# A nanobody interface with FlhE

The site on FlhE, a flagellar protein from Pseudomonadaceae, poses a mixed chemical problem. Positively charged arginines lie among tryptophans and prolines, so a binder must accommodate both charge and nonpolar surface. Here a 121-residue nanobody was mutated stepwise, each mutant being compared with the parent, the best design so far. All complexes were computer models, and every binding outcome was predicted from them, not measured.

Target sequence: MPGRERASVPLQPPDLARERRLAEVRWRFSLAPSAQVRAWLCHPQRCIELPHNWGRSDALTGLDAGQPLWFRFRLAPRAEPQPVGAIELIVEYR

Starting nanobody: QVQLQESGGGLVQPGGSLRLSCAASGRISSIDAASWFRQAPGKEREFVAVALFSSGSTFYADSVQGRFTVSRDDAKNTVYLQMNSLKPEDTAVYYCAIYPDLNESPADYYWGQGTQVTVSA

Numbering runs sequentially along each chain, without an antibody numbering scheme. At the outset, the binder's Phe37, Phe47, Val50, Leu52 and Phe59 covered a patch that included target Pro10, Pro44, Pro68 and Trp70. Its Asp32 paired with target Arg72, and its CDR3 loop lay along target His43 to Cys47.

## The margins of CDR3 and CDR2

The mutation Ala107Gly removed a CDR3 methyl group that grazed target Cys47. Predicted binding was essentially unchanged, and the parent was kept. Glycine only brushed target Trp40 and Cys47, suggesting that the methyl had contributed little.

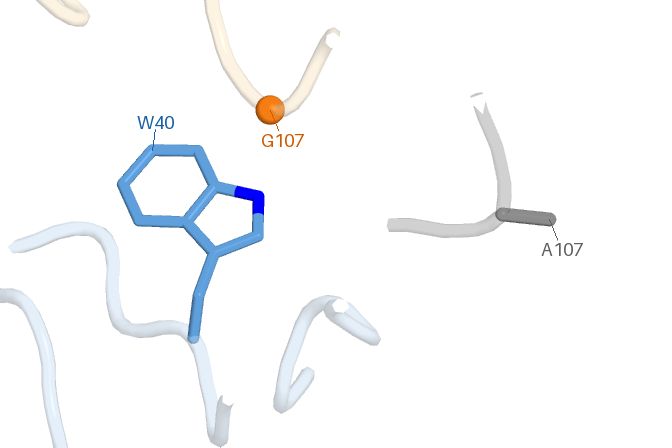
Ala107Gly near Trp40, with the old side chain in gray, the new residue in orange and the target in blue. Dashes in these pictures mark polar contacts in a single prediction; the text goes by what most predictions agree on, which may be fewer bonds.

Asn103Glu placed an acid where the binder had lightly touched target Arg38 and Arg74. The prediction hardly moved, so asparagine stayed. Glu103 and its neighbor Leu102 formed backbone hydrogen bonds to target Arg74, but the added charge found no salt bridge.

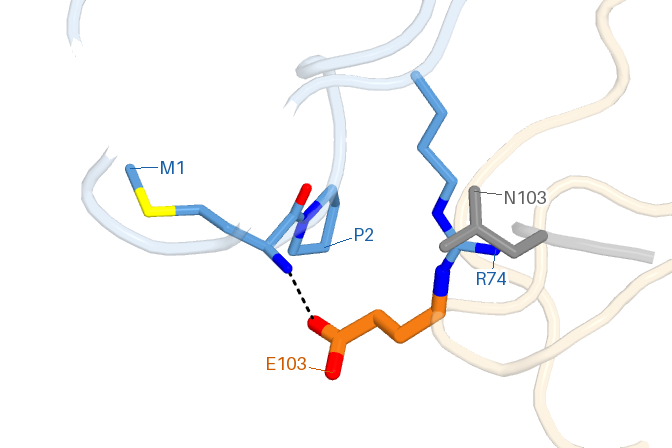
Asn103Glu with target Met1, Pro2 and Arg74.

In CDR2, Ser54Met lengthened a side chain that barely reached target Ala7. This too was neutral in the model and was set aside. Methionine merely skimmed target Glu5 and Arg6, apparently finding no pocket to fill.

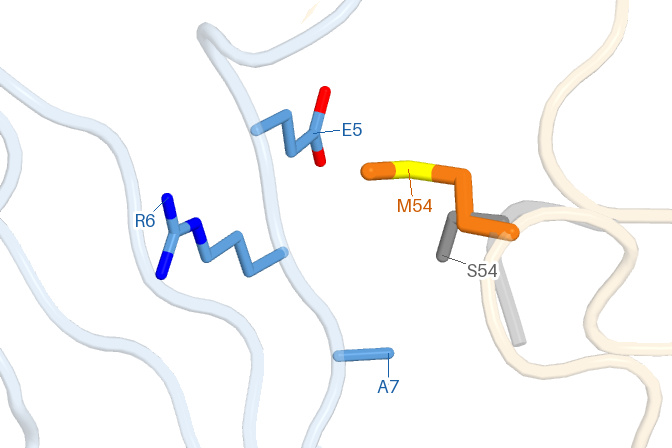
Ser54Met beside target Glu5, Arg6 and Ala7.

Ala107Asp introduced a carboxylate at the glancing contact with target Cys47. A predicted gain made this mutant the parent. The pose shifted, bringing binder Asp32 against target Arg72, Ser35 against target Pro44, and Tyr99 against target Cys47. Asp107 itself lay near the like charge of target Glu49, so the benefit probably came indirectly, through the new seating.

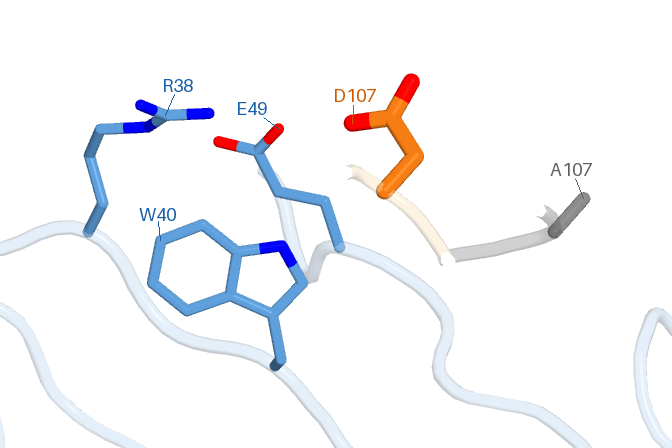
Ala107Asp with target Arg38, Trp40 and Glu49.

Pro106Ala and Asp107Arg together replaced a proline that brushed target Trp40 and the aspartate near target Glu49. The pair brought a predicted loss and was dropped. Neither new residue held a steady contact, and the pose moved, separating binder Ser35 from target Pro44. Reversing the charge produced no salt bridge, although the loss could not be assigned to either mutation alone.

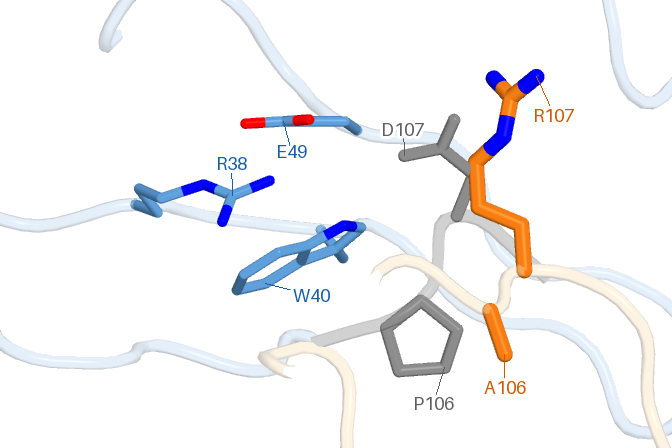
Pro106Ala and Asp107Arg with target Arg38, Trp40 and Glu49.

Ser54Ala removed the hydroxyl from the serine that skirted target Ala7. Predicted binding fell, and serine was retained. Alanine made no lasting contact, while binder Ser35 and Val50 lost their packing on target Pro44. Since methionine had been tolerated in the earlier parent, the contacts offered no simple explanation.

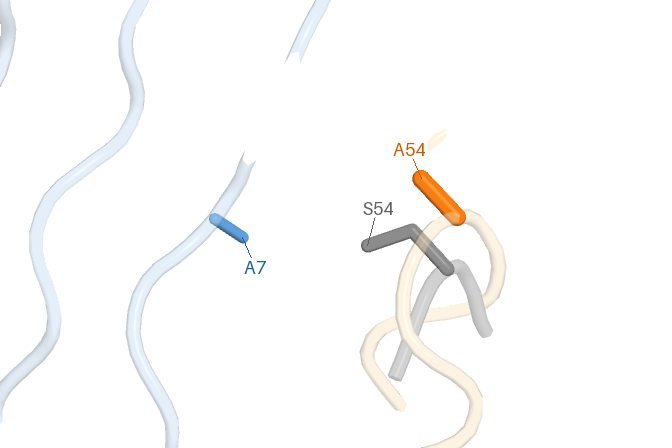
Ser54Ala near target Ala7.

## The arginines and the nonpolar patch

The next mutant combined Asp32Asn with Phe59Gly. The aspartate had formed a salt bridge with target Arg72, close to target Glu5, and the phenylalanine had rested on target Pro10, Gln12 and Pro68. A large predicted loss ruled this mutant out, and no reliable pose emerged. Removing the charge, the ring or both could have been responsible.

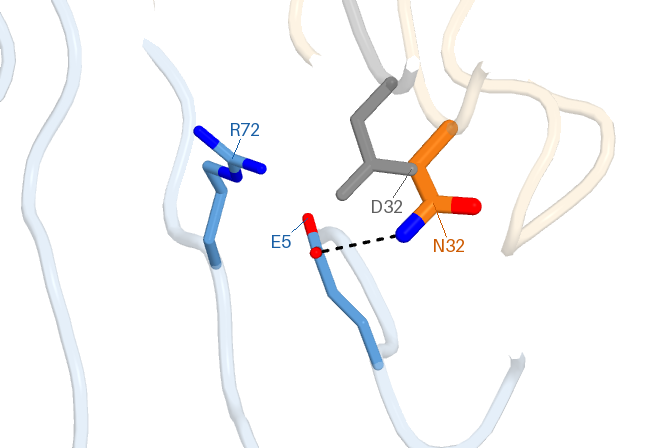
Asp32Asn with target Glu5 and Arg72.

Glu104Gln neutralized a CDR3 acid that made only faint contact with target Arg38 and Arg74. The predicted loss was large, and glutamate was kept. The complex could not be modeled with confidence. Such faint contacts hardly explained the result, though longer-range attraction to the arginines may have mattered.

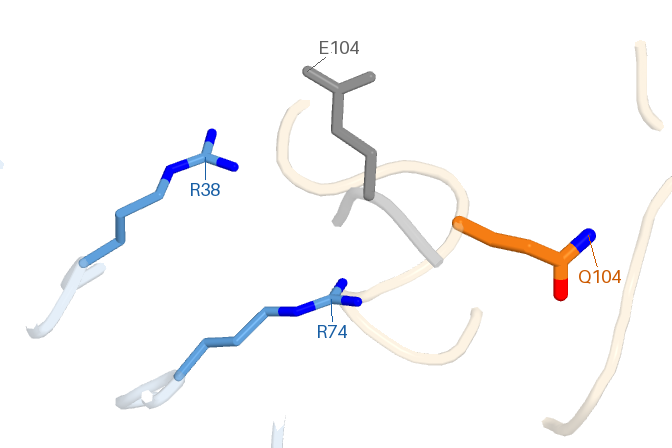
Glu104Gln, laid onto the parent's pose, with target Arg38 and Arg74.

Asp108Phe replaced an acid that formed a salt bridge with target Arg46 and a hydrogen bond to the backbone of target Cys47. The mutant was discarded after a predicted loss. In a shifted pose, the ring packed on Cys47, which apparently did not compensate for the missing polar bonds.

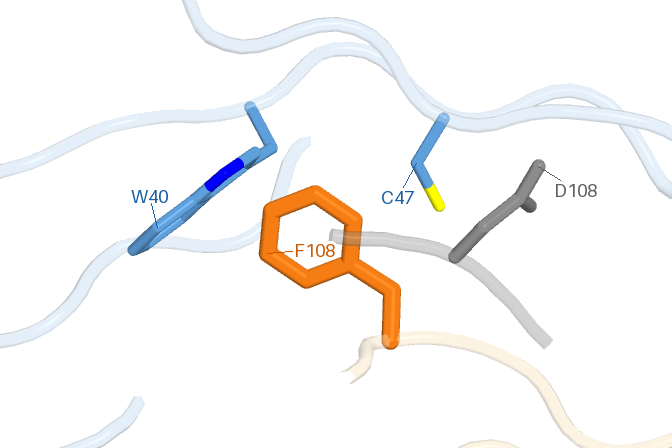
Asp108Phe with target Trp40 and Cys47.

Ser35Val altered a serine that both packed on target Pro44 and hydrogen-bonded to its backbone. Modeled binding weakened, leaving the parent in place. Valine preserved the packing but could not make the hydrogen bond, a plausible cost in this pose.

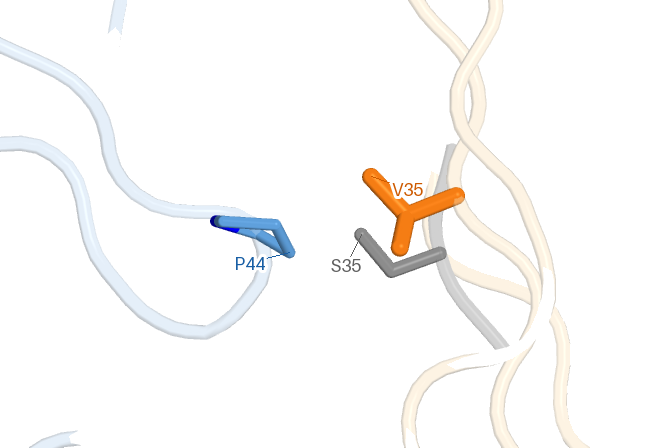
Ser35Val against target Pro44.

Ser105Asp added a charge where serine had lain against target Trp40 and hydrogen-bonded to target Arg74. The result was a predicted loss, so serine remained. Aspartate held no steady target contact, and binder Ser35 again left target Pro44. Despite the nearby arginine, a carboxylate may have been poorly suited to a place beside the tryptophan ring.

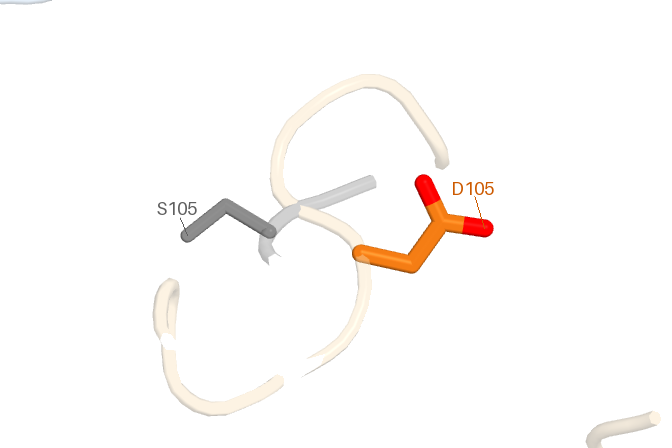
Ser105Asp, with no target residue close enough to be drawn.

## CDR1 and CDR3 across the target strands

Ala33Glu was paired with Tyr109Pro. The alanine had no steady contact, whereas the tyrosine packed along target Pro44 to Cys47 and hydrogen-bonded to the backbone of target His43. Together they yielded a predicted gain and were carried forward. Glu33 formed a salt bridge with target Arg72 and both packed on and hydrogen-bonded to target Trp70, while Pro109 touched only target Gln45. The pose shifted, settling binder Val50 on target Pro68 and Trp70 and releasing Ser35 from target Pro44.

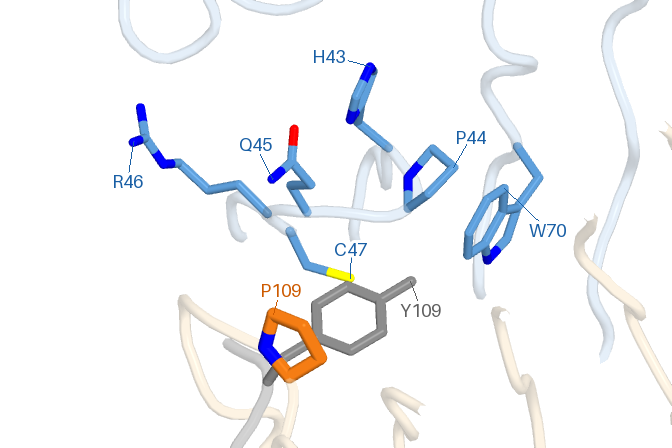
Tyr109Pro with target His43 to Cys47 and Trp70.

Glu33Ala then removed the side chain engaging target Trp70 and Arg72, leaving Pro109 in place. This reversion gave a predicted loss, and glutamate stayed. Alanine scarcely reached Trp70. The comparison isolated a contribution from Glu33, probably because its length and charge served both the ring and the arginine. It did not show whether Pro109 helped.

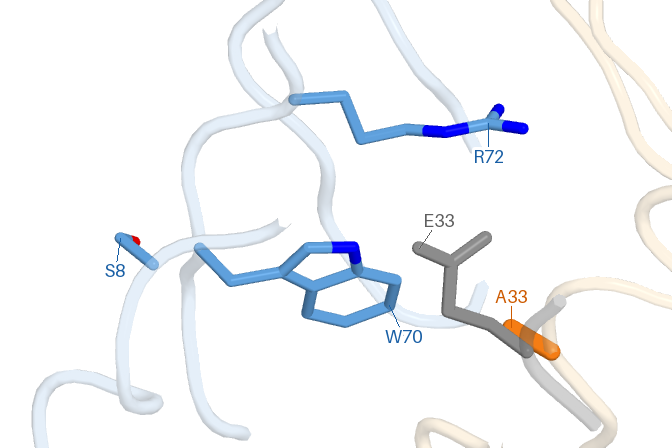
Glu33Ala with target Ser8, Trp70 and Arg72.

Asn103Tyr and Asp107Trp put aromatic rings at positions that, in this parent, made backbone hydrogen bonds to target Arg38 and Cys47, respectively. A predicted loss followed, and neither was kept. Tyr103 packed on target Arg74, and Trp107 on target Trp40 and Cys47, but both backbone bonds disappeared. So did those from binder Tyr99 to target His43 and Arg46. The combined bulk may have displaced the loop.

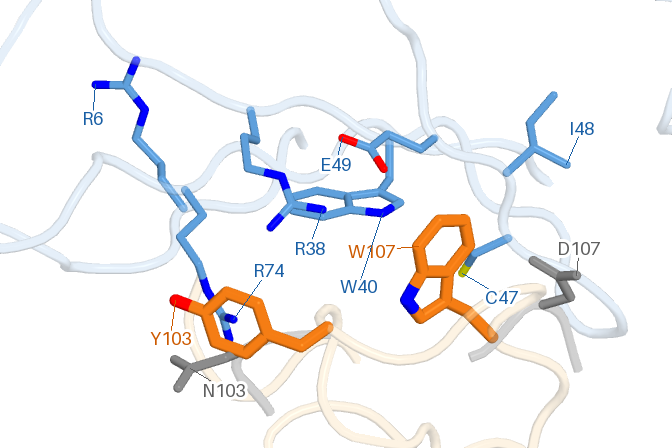
Asn103Tyr and Asp107Trp among target Arg38, Trp40, Cys47 and Arg74.

Asp101Ser shortened a CDR3 residue that formed a salt bridge with target Arg74. The model indicated a loss, so aspartate was retained. Serine hydrogen-bonded to target Glu5 instead, probably a poor exchange for a charge pair.

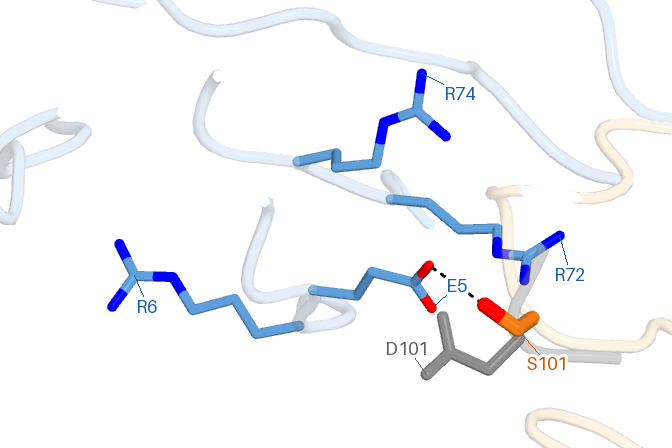
Asp101Ser with target Glu5, Arg6, Arg72 and Arg74.

Asp107Gly removed the side chain from the residue whose backbone paired with that of target Cys47. With a predicted gain, this mutant became the parent. The backbone bond survived, binder Ser30 and Asp32 engaged target Arg6, and Glu33 packed on target Ser8. Asp32 gave up target Arg72, and Ser105 left target Trp40. Glycine had been neutral in the starting design, so its value here probably depended on the pose reached with Glu33 and Pro109.

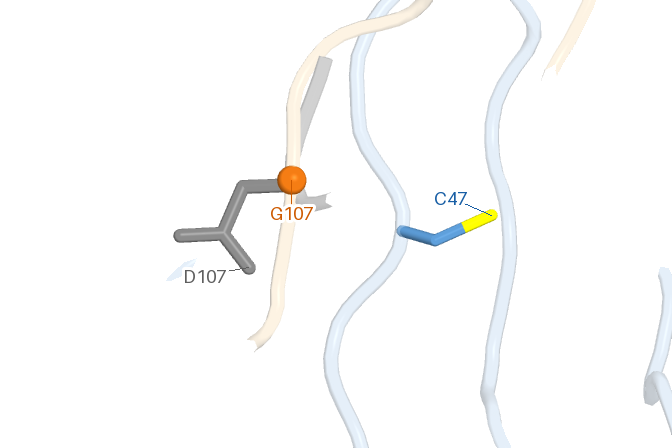
Asp107Gly beside target Cys47.

## The interface as a whole

The best design carried Ala33Glu, Ala107Gly and Tyr109Pro. It showed a large predicted gain over the starting nanobody, although its modeled interface was only moderately confident.

Final nanobody: QVQLQESGGGLVQPGGSLRLSCAASGRISSIDEASWFRQAPGKEREFVAVALFSSGSTFYADSVQGRFTVSRDDAKNTVYLQMNSLKPEDTAVYYCAIYPDLNESPGDPYWGQGTQVTVSA

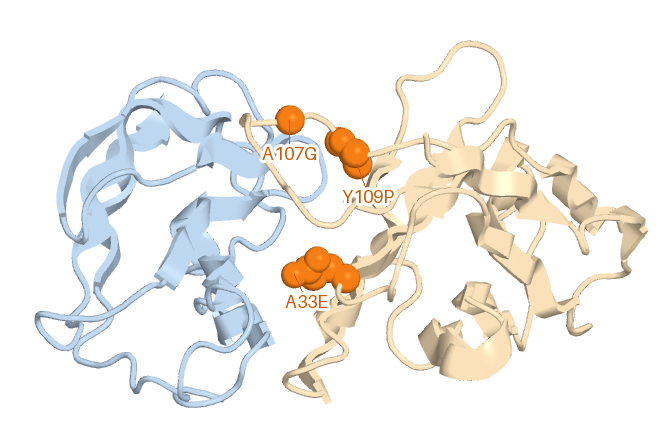
The final complex, with FlhE in pale blue, the nanobody in pale orange and side chains that differ from the start as orange spheres.

The predictions favored acids placed to meet FlhE's arginines. In the final model, binder Glu33 joined target Trp70, Arg72 and Arg74, Asp32 and Asp101 reached target Arg6, and Asp108 paired with target Arg46. Glu104 also appeared worth keeping. Extra acids at binder positions 103 and 105 brought no benefit.

The nonpolar patch around target Pro10, Pro44, Pro68 and Trp70 was covered by binder Phe37, Phe47, Val50, Leu52 and Phe59, although none was tested alone. Along target His43 to Cys47, the models favored hydrogen bonds to the backbone, made by binder Tyr99 and, at position 107, by a glycine. They also preferred serine at binder positions 35, 54 and 105 to valine, alanine and aspartate, respectively. Above all, the predictions argued against removing the acids at positions 33, 101, 104 and 108, and against trading CDR3's polar bonds for aromatic bulk.